The target is a bacterial peptidyl-prolyl cis-trans isomerase.

Target sequence: MRLDTTKGPILIDVTRAWAPHGADRFYTLVREGYFEDIAFFRVIEGFMAQAGLHGDPAVNTRWRERNIPDDPVVQSNTRGMVSYAMAGPGTRTTQFFISFTDNSRLNSMGFAPFGRVRDMAVVDRLHAGYGEGAPRGRGPIQGRIQSEGNAYLRRDFPDLDYIRSASIVED

Starting minibinder sequence: SLSEEERKKAEKEFIEAVLDYLKIMEDVYTPEEVKKLIEYFKKLYEKQIGPVDKEMLEEIKRAVKESQ

Every structure and outcome described here is a computational prediction, and none has been measured.

The Ile24Val mutant is inferior to the starting design by the score. In the binder's first helix, Ile24 packs against target Phe47, Ala85, Phe97 and Phe111, and its backbone hydrogen-bonds to target Gln50. Valine, one carbon shorter, keeps the three phenylalanines and exchanges Ala85 and the Gln50 bond for Met48 and Leu106. Binder Met25 and Glu26 also gain contacts, so the interface offers no clear explanation for the decline. The starting design remains the parent.

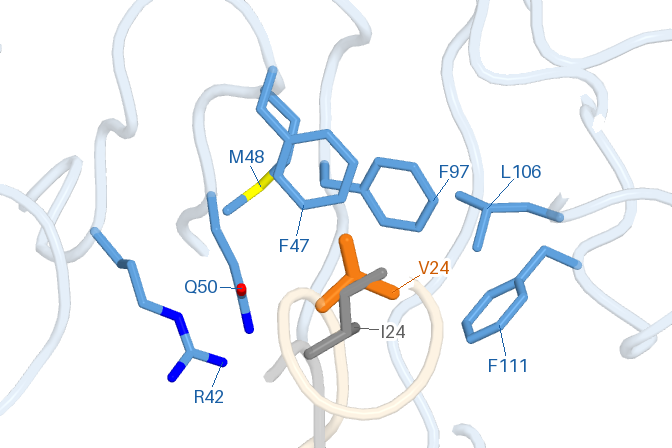
Ile24Val near target Phe47, Phe97 and Phe111, with the old side chain in gray, the new one in orange and target residues in blue. These views use one predicted model apiece and draw its polar contacts as dashes; a bond that most other predictions lack is treated as absent in the text.

Glu13Asp leaves the score essentially unchanged. Either acid at this first-helix position only grazes target Arg105, so shortening the side chain probably has little to disturb. Binder Glu26 gains a contact with target Gln95, but the parent is retained.

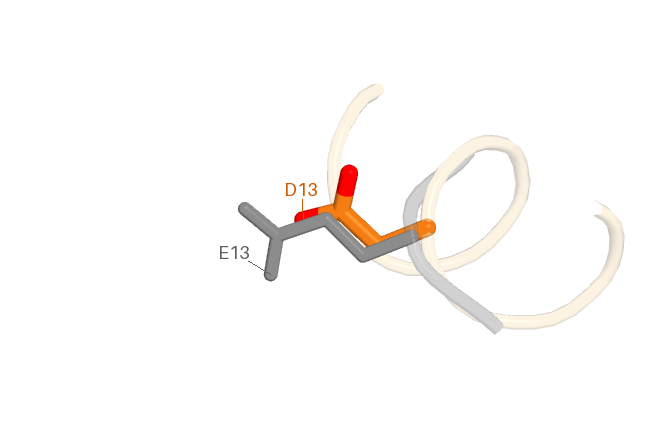
Glu13Asp, with no target residue close enough to be drawn.

Phe14Trp gives a mutant that is inferior by the score, and it is dropped. Both rings pack against target Met109 from the first helix, but with tryptophan present, binder Phe41 loses its own contact with that methionine. The larger indole may crowd the group of binder side chains that surrounds Met109.

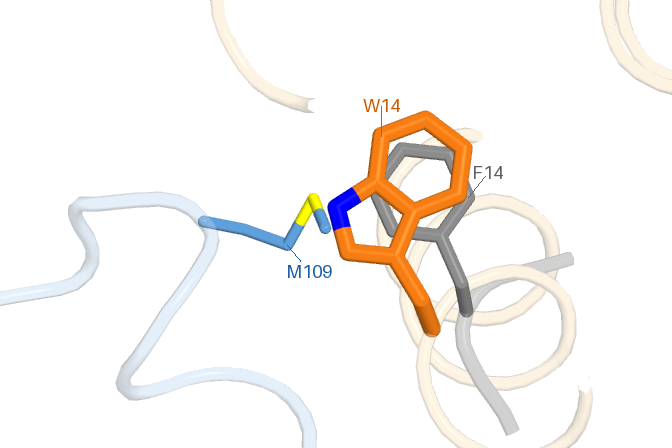
Phe14Trp beside target Met109.

By the score, Tyr21Phe is superior to the parent. Tyr21, in the first helix, lies against target Met86, Met109 and Phe111 and hydrogen-bonds to the backbone of target Gly88. Phenylalanine gives up that bond, keeps the packing and adds target Ala87, while the backbone of binder Met25 gains a hydrogen bond to target Arg42. A hydroxyl is costly to strip of water, and this largely nonpolar site appears to suit the plain ring better. The mutant becomes the parent.

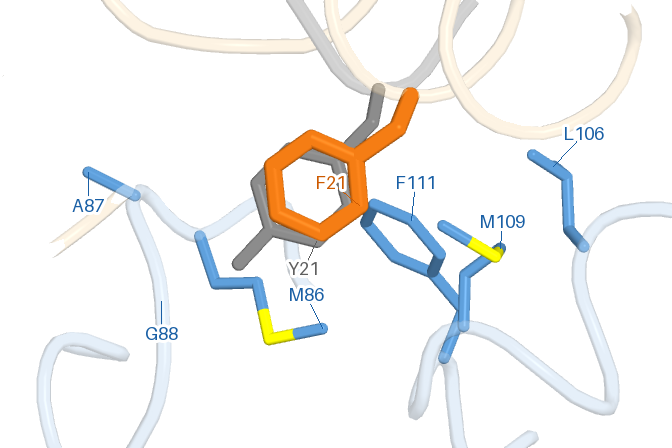
Tyr21Phe among target Met86, Ala87, Gly88, Met109 and Phe111.

The Leu44Glu mutant is far inferior by the score. Leu44 packs against target Met109 from the binder's second helix, whereas glutamate loses that contact and only brushes target Ser108. A backbone hydrogen bond from binder Ile24 to target Arg42 also disappears. A carboxylate is probably a poor replacement for the aliphatic cover that leucine gives the methionine, and Leu44 stays.

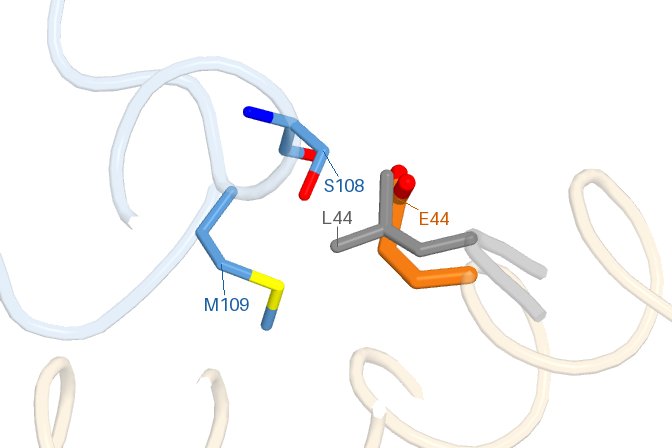
Leu44Glu near target Ser108 and Met109.

Ala17Asp is also far inferior to the parent by the score. Ala17 sits in the first helix against target Arg105 and Met109, and aspartate keeps both contacts while adding a salt bridge to the arginine. Elsewhere, however, binder Glu16 loses its packing on target Arg105, binder Asp20 loses target Phe47, and binder Met25 loses its bond to target Arg42. The likely cause is that a larger, charged group in this close-fitting position displaces its neighbors, at a cost the salt bridge cannot repay. Alanine is kept.

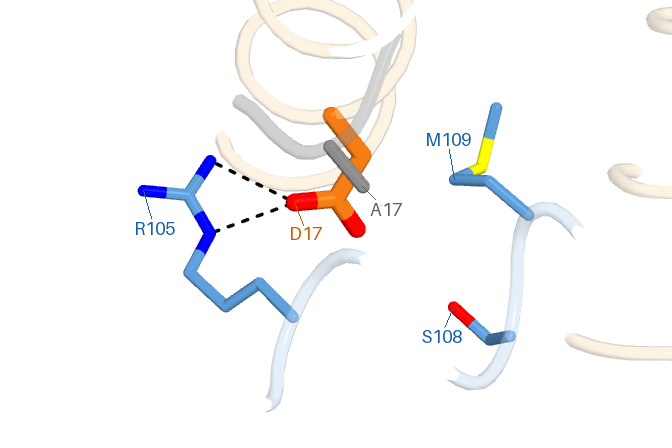
Ala17Asp beside target Arg105, Ser108 and Met109.

Asp27Ser scores about level with the parent. In the loop after the binder's first helix, Asp27 forms a salt bridge with target Arg42 and packs against target Gln142. Serine makes no persistent contact, although binder Glu26 takes up packing on Gln142. The salt bridge thus seems dispensable, and the parent does not change.

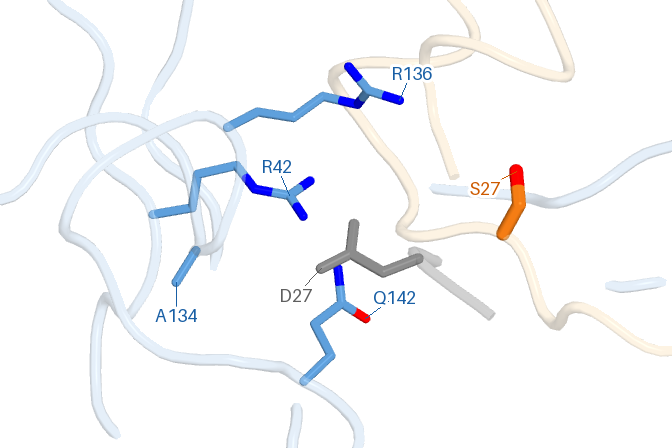
Asp27Ser near target Arg42, Arg136 and Gln142.

The Glu26Thr substitution yields a mutant superior by the score. Glu26, in the same loop, touches and hydrogen-bonds to target Gln95. Threonine packs against target Ala85, Met86 and Gln95, makes a backbone-to-backbone hydrogen bond with Met86, and bonds to the backbone of target Ala87. Binder Asp27 gains a bond to the backbone of target Gly143, while binder Met25 loses the one to target Arg42. The short, uncharged side chain plausibly lets the two loops lie close enough for their main chains to pair. Thr26 joins Phe21 in the new parent.

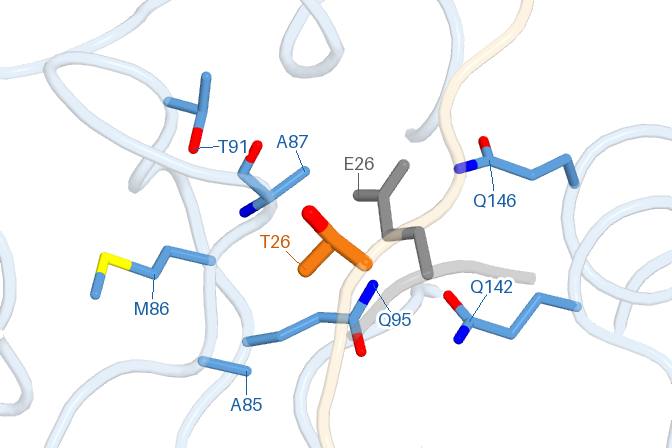
Glu26Thr with target Ala85, Met86, Ala87 and Gln95.

The double mutant Gln48Asn with Gln68Val is comparable to the parent by the score and is not adopted. Gln48, in the second helix, hydrogen-bonds to target Ser108, which the shorter asparagine hardly reaches. At the binder's C-terminus, glutamine and valine alike only skim target Pro135. Binder Met25 regains its bond to target Arg42. The Ser108 bond appears to matter little, although opposing effects could cancel within the pair.

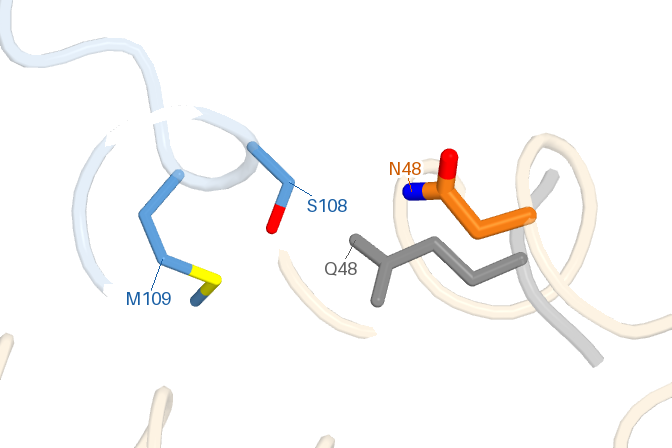
Gln48Asn near target Ser108 and Met109.

Combining Glu13Leu with Leu44Tyr makes the design far inferior by the score. Leu13 loses the marginal contact that glutamate has with target Arg105. Tyr44 keeps the packing on target Met109 and adds packing and a hydrogen bond with target Ser108. However, binder Glu16 loses target Arg105, binder Ile24 loses target Leu106, and binder Thr26 loses its bond to target Ala87. The bulky ring may shift the binder across the surface, which would fit a preference for leucine at position 44, but Glu13Leu could also contribute. Neither substitution is kept.

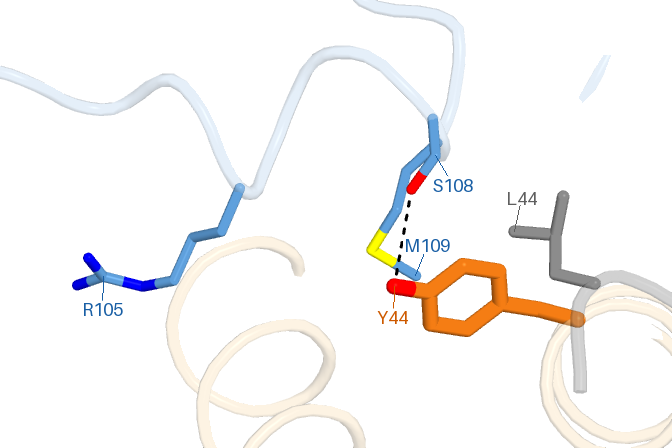
Leu44Tyr near target Arg105, Ser108 and Met109.

Ile24Val together with Tyr29Glu is superior to the parent by the score. Here Ile24 packs against target Phe47, Met48, Phe97 and Leu106; valine keeps all of these and adds target Phe111, while giving up the backbone bond to target Gln50. In the binder's loop, Tyr29 rests on target Arg64, whereas glutamate only grazes target Gly143. The backbones of binder Met25 and Asp27 gain hydrogen bonds to target Arg42 and Gln142, respectively. Because Ile24Val alone is unfavorable in the starting design, the gain may come from Glu29, from the pairing, or from valine fitting differently once Phe21 and Thr26 are present. Both substitutions pass into the parent.

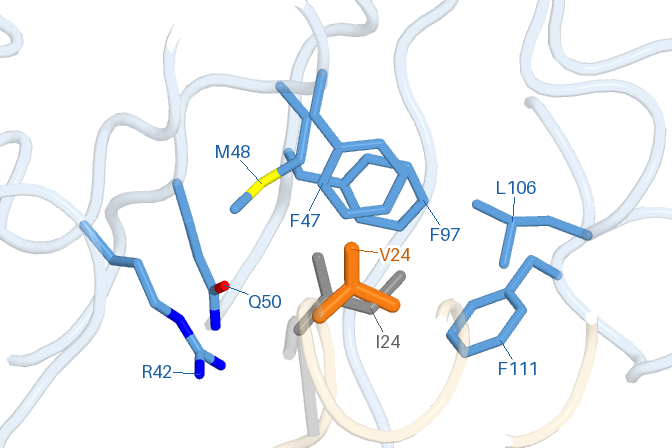
Ile24Val among target Phe47, Met48, Phe97, Leu106 and Phe111.

With Asp27Leu and Ile60Val, the score stays about the same. Leu27 preserves the packing and backbone bond with target Gln142, loses the bond to target Gly143, and packs against target Arg64, Gly143 and Gln146. Position 60, in the binder's third helix, has no lasting target contact as either residue. Binder Lys23 also picks up target Ile44. The extra packing brings no net benefit, consistent with a tolerant position 27, and the parent stands.

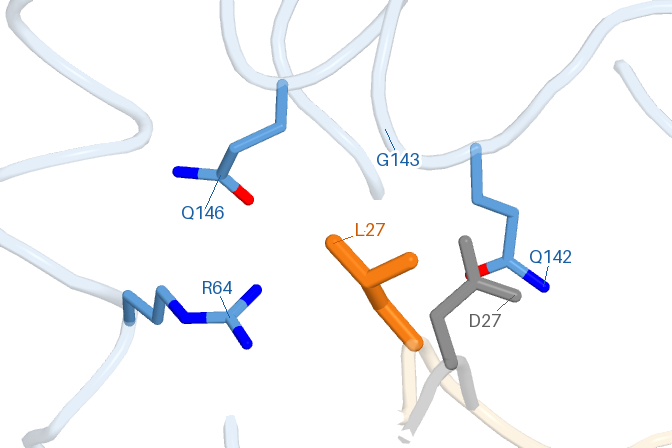
Asp27Leu with target Arg64, Gln142, Gly143 and Gln146.

The mutant carrying Tyr40Ile and Gln48Arg is far inferior by the score and is discarded. From the second helix, Tyr40 packs against target Gly88 and Pro89 and hydrogen-bonds to the backbone of target Met109; isoleucine retains only Pro89. Arg48 still bonds to target Ser108, though no longer to its backbone. Binder Phe21 loses target Met86, and binder Met25 loses its bond to target Gln142. Removing the tyrosine's reach and hydroxyl is a plausible cause, but its effect cannot be separated from that of the arginine.

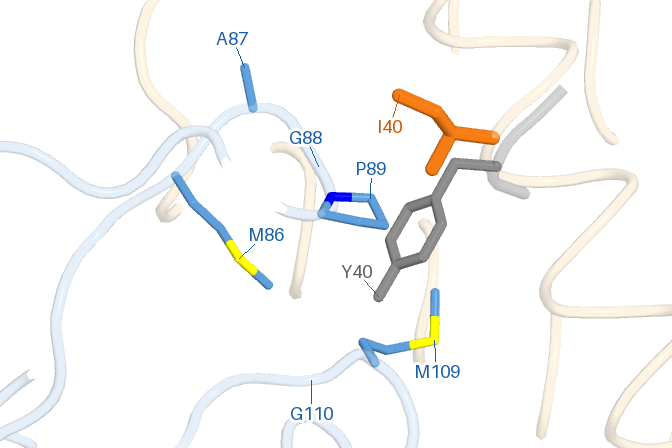
Tyr40Ile near target Gly88, Pro89 and Met109.

Glu16Leu is neutral by the score. Glu16, in the first helix, packs against target Arg105 and forms a salt bridge with it. Leucine keeps only the packing, and the backbone of binder Leu22 gains a bond to target Arg136. The charge may be expendable because binder Asp20 also pairs with Arg105. The parent keeps glutamate.

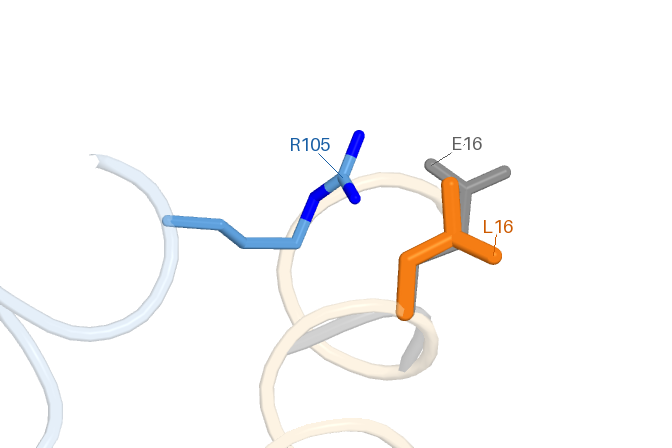
Glu16Leu beside target Arg105.

Ser67Ala makes no appreciable difference to the score and is not carried forward. This third-helix position has only a glancing contact with target Arg136 as either residue, so the hydroxyl probably contributes little to the interface.

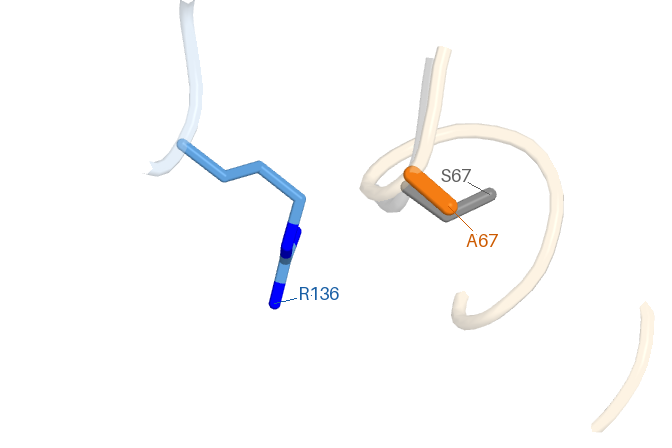
Ser67Ala near target Arg136.

Paired, Asp20Tyr and Met25Gly are far inferior to the parent by the score. Asp20, in the first helix, packs against target Phe47 and forms a salt bridge with target Arg105; tyrosine loses both interactions and instead lies against Arg105 and target Leu106. The Met25 backbone hydrogen-bonds to target Arg42 and Gln142, whereas glycine only brushes target Gln50, Met86 and Gln142. Binder Asp27 loses its backbone bond to Gln142 as well. Glycine could in principle make the same backbone bonds, so their loss suggests a looser or displaced loop. Either substitution may be responsible, and both are rejected.

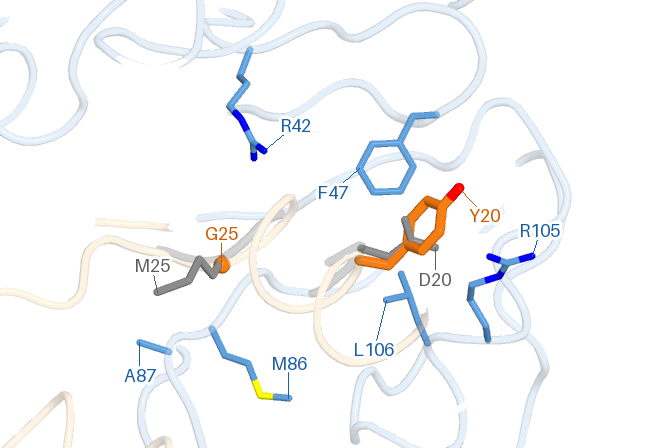
Asp20Tyr and Met25Gly with target Arg42, Phe47, Met86, Arg105 and Leu106.

Val24Ala is inferior by the score. Alanine still touches target Phe47, Phe97 and Phe111 but no longer reaches target Met48 or Leu106, and binder Met25 loses its bond to target Gln142. A single methyl group probably underfills a hydrophobic pocket that valine and isoleucine both occupy more fully. Val24 is retained.

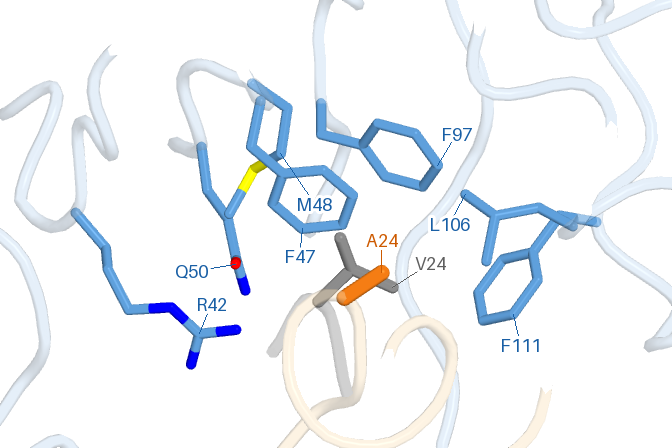
Val24Ala among target Phe47, Met48, Phe97, Leu106 and Phe111.

The best design carries Tyr21Phe, Ile24Val, Glu26Thr and Tyr29Glu. It is far superior to the starting design by the score, and its interface is predicted with confidence.

Final minibinder sequence: SLSEEERKKAEKEFIEAVLDFLKVMTDVETPEEVKKLIEYFKKLYEKQIGPVDKEMLEEIKRAVKESQ

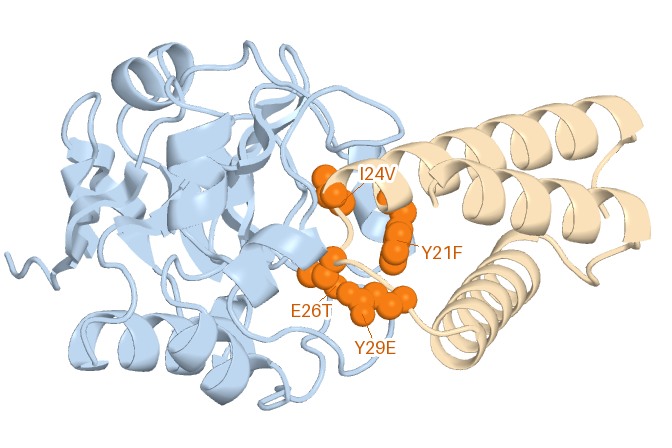
The final complex, with the target in pale blue, the binder in pale orange and the side chains that differ from the start as orange spheres.

For this target, the predictions favor a hydrophobic center with closely matched side chains. Binder position 21 prefers phenylalanine to tyrosine against target Met86, Ala87, Met109 and Phe111. Position 24 favors a branched aliphatic residue in the pocket formed by target Phe47, Met48, Phe97, Leu106 and Phe111, with valine's advantage seen only alongside Phe21, Thr26 and Glu29. Around target Met109, the favored binder residues are Phe14, a small Ala17 and an aliphatic Leu44, with Phe41 completing the packing.

Beside this center, the predictions favor a binder loop held by backbone hydrogen bonds, with Thr26 against target Met86 and Ala87 and with Met25 bonded to target Arg42 and Gln142. Binder Asp20, Met25 and Tyr40 are best preserved, although the evidence for each comes from a double mutant. Binder positions 16, 27 and 67 tolerate the substitutions tried, and the salt bridges at 16 and 27 appear optional. The predictions disfavor an acid at binder position 17 or 44, tryptophan at 14, alanine at 24 and, less certainly, tyrosine at 44, even where the new residue adds a salt bridge or hydrogen bond of its own.